The target was a DUF1801 domain-containing protein from Croceimicrobium, possibly a single domain of the full protein. Its binding site combined strands and loops rich in aromatic and basic side chains.

Target sequence: MNPVENFILKHKGAQQELLAFLHDHLKRAGLKPKIAYGIPMYYGKKWICYLKPNKDQSLDLSFTRANQFEDPTGLLEARGRRQISSIVLRDLETIPLEAIDQILDAALALDAKS

The starting design was an 81-residue helical minibinder: QSSSSYRRKRARMERALNELYEEKRSNDSGSERYRELDEYLEEMEAIYDIYFEDYDEDFDEEEEERLEEIIEEFEELVANQ

Folding the sequences together gives this model.
Amino acid sequence: MNPVENFILKHKGAQQELLAFLHDHLKRAGLKPKIAYGIPMYYGKKWICYLKPNKDQSLDLSFTRANQFEDPTGLLEARGRRQISSIVLRDLETIPLEAIDQILDAALALDAKS
Amino acid sequence: QSSSSYRRKRARMERALNELYEEKRSNDSGSERYRELDEYLEEMEAIYDIYFEDYDEDFDEEEEERLEEIIEEFEELVANQ
């Protein structure tokens, strides 16, 4: 069984649904999934983003080089970090997929220059 | 397990991160060393975010050992400046 799929199965409820949806979505965008530091990491030429489950049952979608591209949506939050910024997701019903795709497109454009 | 062990590892990671940022700032932004440090900091920030942003006392023994190895590697990077 794929290690990321095993990771997803260990979660439940809204977190599991978000993890499963985003895993498929990020793969369809062409990113390669891998477990790094115990969580799903997605890369093109370099690491682009990762999925981190939170204790309050939300999920972070985090972009590792967010300091190097402009966020067209304004939804990414640095939260005191210098390079990484995240969008916090609560469930599929409220997922801002269009905004996520705009951010992902910016991150992919940066990665293409690598 | 112990919140004091967690806090000590967090503090060590924060110290190493700050020292590498200080070294980055002392290098020209077009230099190879600046770019090398930028890549280390990208990785260190991800590790910090994953392990230390949400307080969690329940590292198992294997996670504790792996985290200790990672922190030691970054402390060695700082010490070898």

On the target, Y37, I39, W47 and Y50 offered surfaces for packing, while a loop carried R79, R81, R82, Q83 and I84. The binder faced this site mainly with helix 2. All structures and outcomes here were computed, and none was measured.

## Variant 1: E43Q

Binder E43, in helix 2, hydrogen-bonded to target Y37 and lay against Y37 and W47. The swap to glutamine tied with the parent in silico and was not kept. Q43 only grazed the two rings, suggesting that the original contacts contributed little.

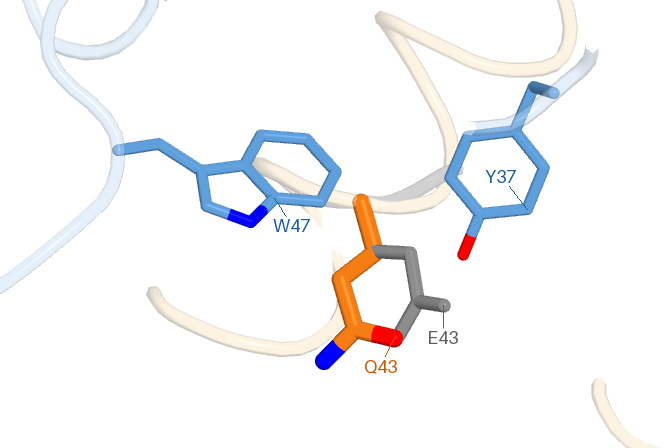
E43Q beside target Y37 and W47, with the old side chain gray, the new one orange and target residues blue. Only one of the repeated predictions is pictured each time, with dashes for its possible hydrogen bonds; the description keeps to bonds found in a majority of the models.

## Variant 2: D49M

In helix 2, binder D49 hydrogen-bonded to target Y50, made a backbone hydrogen bond with K52 and formed a salt bridge with R81, though it sat near the like-charged D60. Methionine underperformed in silico, so aspartate stayed. The variant could not be placed reliably on the target. A neutral side chain probably could not replace the carboxylate's polar interactions.

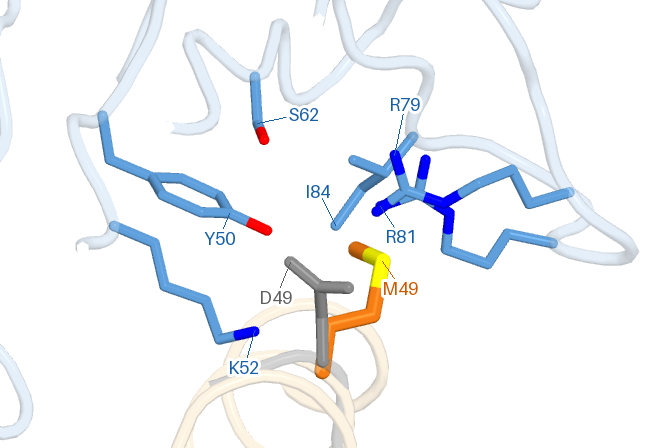
D49M laid onto the parent's pose, with target Y50, K52, R79 and R81.

## Variant 3: E42N

Binder E42, also in helix 2, rested against target R65. With asparagine there, the variant outperformed the parent in silico and replaced it. N42 packed against target T64 and hydrogen-bonded to Q83. Binder K24 and D38 also gained hydrogen bonds to Q83, and E39 formed a salt bridge with target K46. The shorter, neutral amide may have let the binder settle against the Q83 loop.

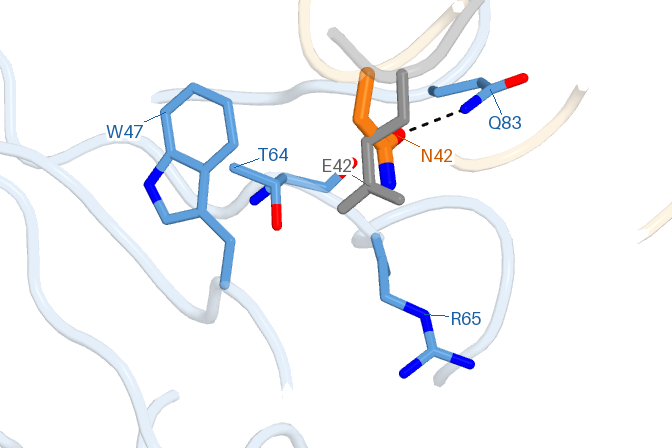
E42N among target W47, T64, R65 and Q83.

## Variant 4: E45W

From helix 2, binder E45 lay against target R82, Q83 and I84 and hydrogen-bonded to their backbone. Tryptophan underperformed in silico and was dropped. W45 touched the same residues but lost the hydrogen bonds. A carboxylate can accept bonds from successive backbone NH groups, and ring packing was apparently a poor substitute.

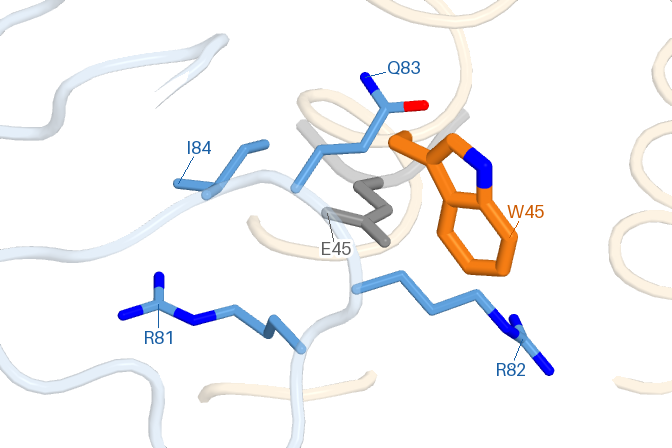
E45W at target R81, R82, Q83 and I84.

## Variant 5: D38E

Binder D38, in helix 2, held target Q83 through side-chain and backbone hydrogen bonds. Lengthening it to glutamate gave a variant that outperformed in silico and became the parent. E38 kept the backbone bond to Q83, while its side chain bonded to target Q68, probably helped by the extra reach. Farther along, binder D54 gained a salt bridge with target K52.

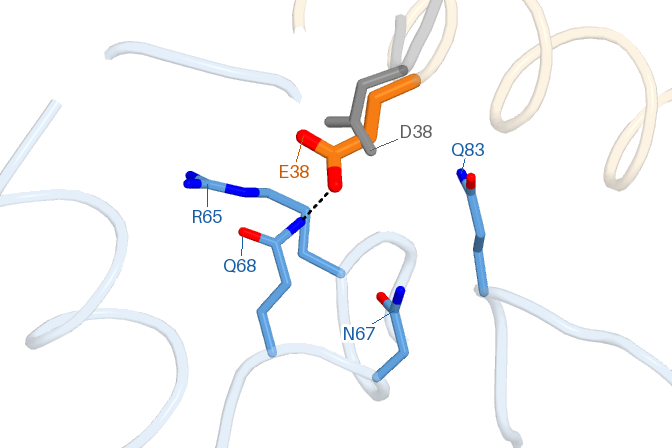
D38E with target R65, N67, Q68 and Q83.

## Variant 6: E45N

In the new parent, binder E45 still hydrogen-bonded to the backbone of target R82, Q83 and I84. The asparagine variant underperformed in silico and was set aside. N45 packed against Q83 and I84 without those bonds, and binder K24 and E38 lost their bonds to Q83. The amide likely lacked the length or charge to hold the loop.

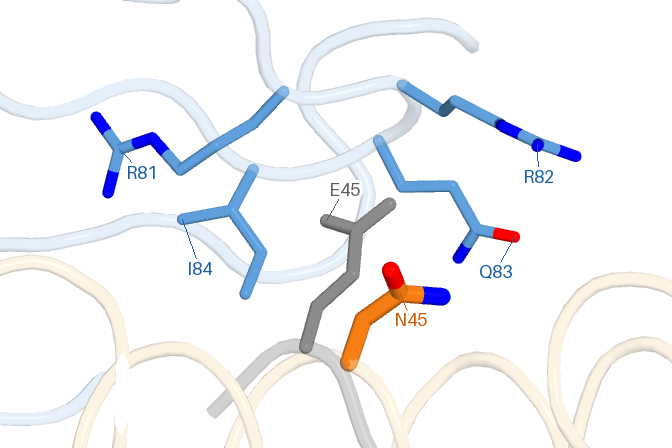
E45N beside the target loop from R81 to I84.

## Variant 7: E45S

Serine next replaced binder E45 and its carboxylate, which bonded to the target loop's backbone. This swap underperformed by a wide margin in silico, and the parent stood. S45 barely reached target I84, and binder N42 lost contact with target T64. The hydroxyl was presumably on too short a side chain to span the gap.

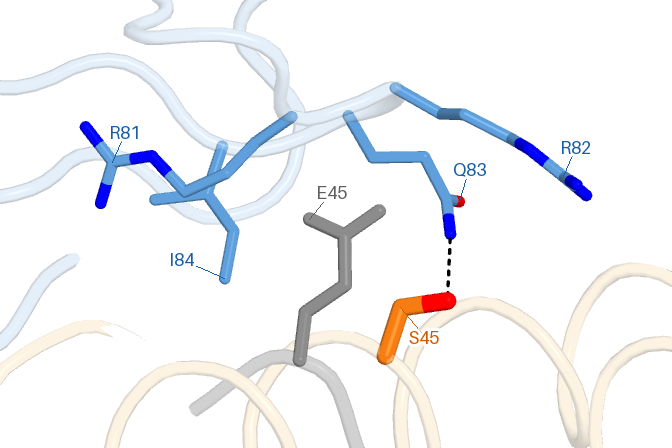
E45S facing target R81, R82, Q83 and I84.

## Variant 8: A46I

Binder A46, in helix 2, sat against target W47 and Y50. Isoleucine made no clear difference in silico and was not carried forward. I46 additionally touched target T64 and I84, but the surrounding polar contacts shifted: binder Y21 gained a hydrogen bond to target Q83 while K24 and E38 lost theirs. The gains and losses may have cancelled.

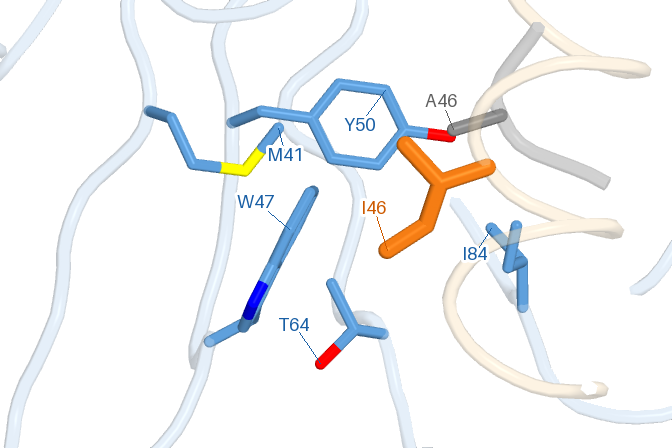
A46I among target M41, W47, Y50, T64 and I84.

## Variant 9: L41M

Binder L41, in helix 2, only brushed target Q83. The methionine variant ran level with the parent in silico, so leucine remained. M41 packed against target R82 and Q83, while binder D49 lost a salt bridge with target R79. The added packing seemed to bring no net benefit.

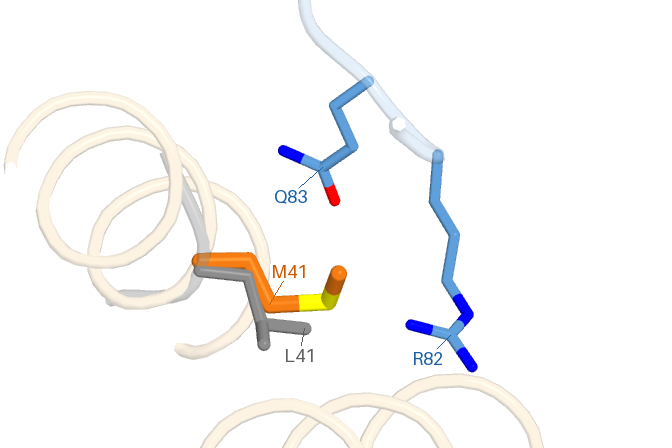
L41M next to target R82 and Q83.

## Variant 10: E45W

Tryptophan again replaced binder E45, which bonded to the backbone of target R82 through I84, this time in the parent carrying E38. It underperformed heavily in silico and was discarded. W45 packed only against R82, and binder N18, K24 and E38 lost hydrogen bonds to the same loop. The bulky ring probably disturbed its neighbours as well as removing the carboxylate's bonds.

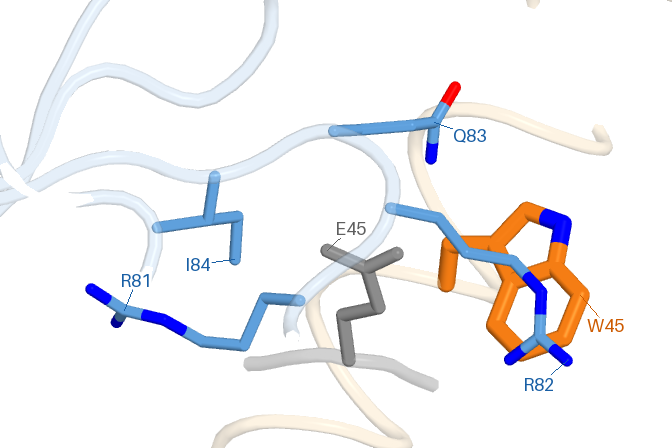
E45W alongside target R81 through I84.

## Variant 11: I47V

Binder I47, in helix 2, leaned on target Y37. Valine outperformed it in silico, and this variant became the parent. V47 still packed against Y37, and binder D56 gained contact with target K55. The smaller side chain may have eased the fit, although the local contacts did not explain the gain.

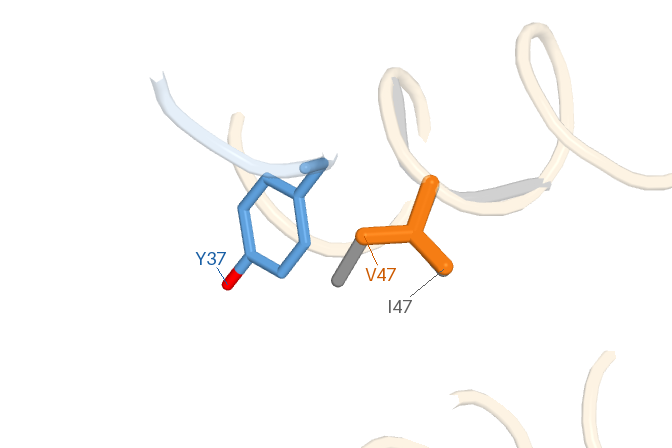
I47V against target Y37.

## Variant 12: Y21F

In helix 1, binder Y21 lay against target R82. The phenylalanine variant outperformed the parent in silico and took its place. F21 packed against both R82 and Q83, while binder E45 shifted some of its packing from target Q83 to R81. Removing the hydroxyl may have let the ring sit more snugly along the loop.

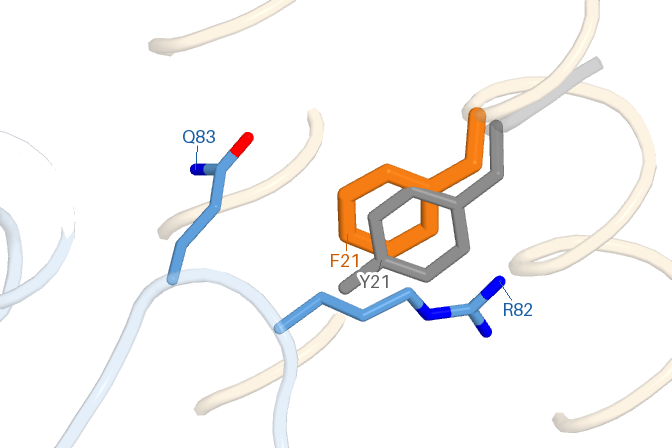
Y21F with target R82 and Q83.

## Variant 13: K24E

Binder K24, in helix 1, hydrogen-bonded to target Q83. The charge reversal underperformed sharply in silico and was not kept. E24 made only glancing contact with Q83, and binder E38 lost its backbone bond there, although N42 gained one. A carboxylate cannot donate a hydrogen bond as lysine does, which may explain the loss.

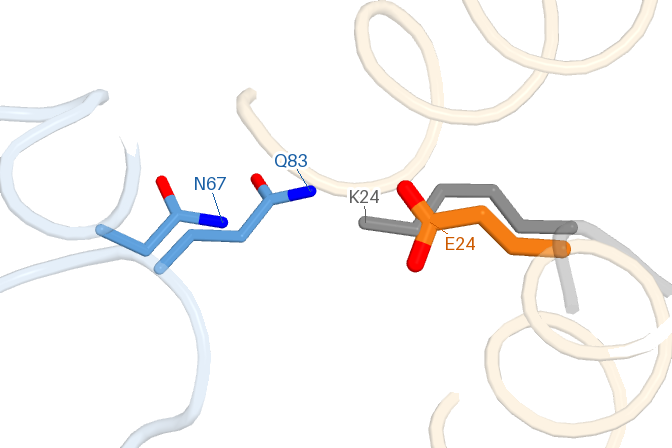
K24E near target N67 and Q83.

## Variant 14: K24M

This swap exchanged binder K24, the hydrogen-bond partner of target Q83, for a neutral chain of similar shape. In silico it underperformed by a large margin, leaving the parent unchanged. M24 scarcely met Q83, and binder F21 lost its packing there. Taken with K24E, this pointed to loss of the amino group as the likely cause, more than any repulsion from an acid.

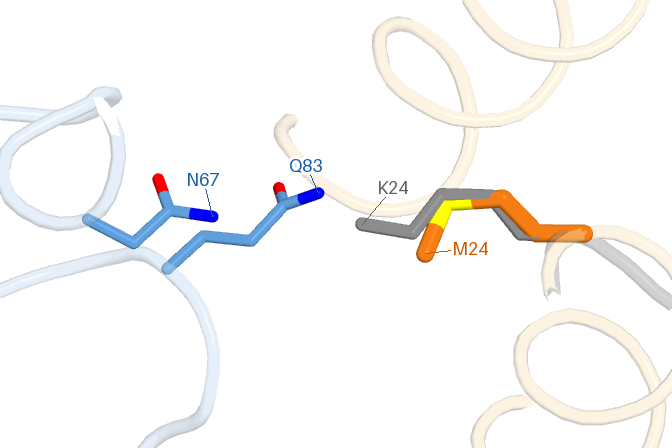
K24M near target N67 and Q83.

## Variant 15: Y51V

Binder Y51, in helix 2, made only light contact with target Y37 in the parent. Valine greatly underperformed in silico, so tyrosine stayed. V51 had no consistent target contact, and binder E53 lost its salt bridge with target R79. Direct contacts did not explain so large a drop; the ring may have supported the binder's own fold.

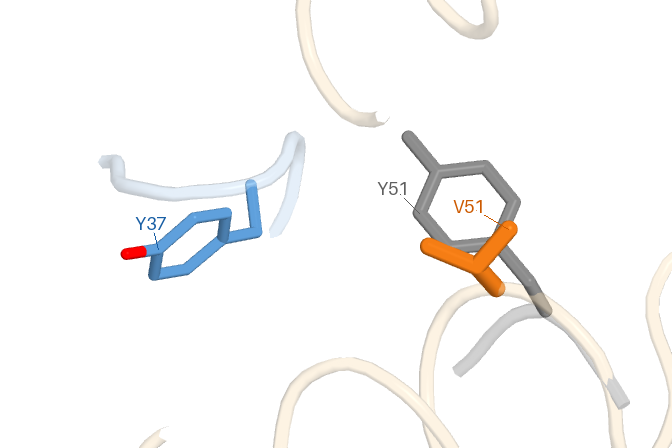
Y51V with target Y37.

## Variant 16: N18D

Binder N18, in helix 1, hydrogen-bonded to target R82. Aspartate roughly matched the parent in silico and was not adopted. D18 formed a salt bridge with R82 instead, suggesting that either kind of polar partner sufficed.

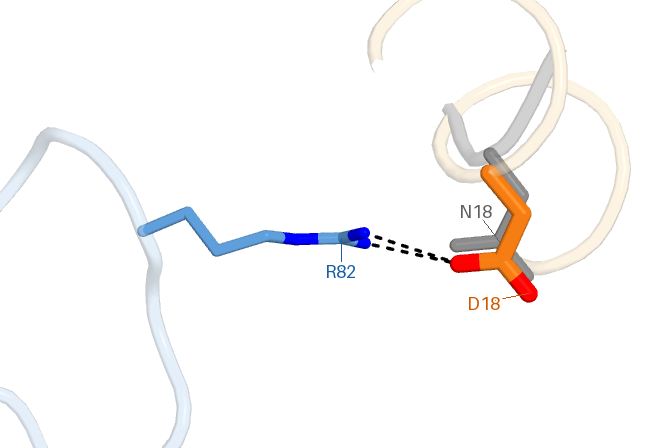
N18D beside target R82.

## The final design and the target's preferences

The best design was variant 12, carrying Y21F/D38E/E42N/I47V. It far outperformed the starting design in silico, and its interface was predicted with confidence.

Final sequence: QSSSSYRRKRARMERALNELFEEKRSNDSGSERYRELEEYLNEMEAVYDIYFEDYDEDFDEEEEERLEEIIEEFEELVANQ

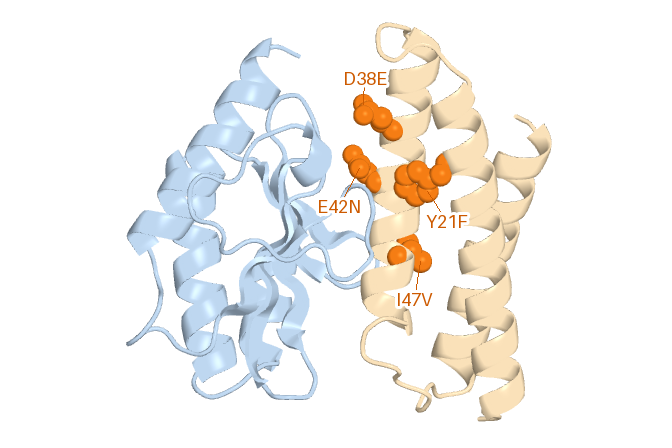
The final complex, with the target pale blue, the binder pale orange and the Y21F/D38E/E42N/I47V side chains as orange spheres.

The predictions favored a binder that held the target's R81 to I84 loop with well-placed polar groups. Binder position 45 called for glutamate to bond to the loop's backbone, and position 24 for lysine to bond to Q83. Around them, asparagine was preferred at 42, glutamate at 38 and phenylalanine at 21. Aspartate at 49 suited target Y50, R79 and R81 despite the nearby D60.

Against the target's aromatic residues, small hydrophobic side chains sufficed: alanine at binder position 46 and valine at 47. Positions 18, 41, 43 and 46 tolerated the swaps tried, with no predicted gain even where contacts were added. The predictions argued against short or bulky neutral residues at 45, methionine at 49, removing the amino group at 24, and trading tyrosine for valine at 51, however slight that ring's contact with the target appeared.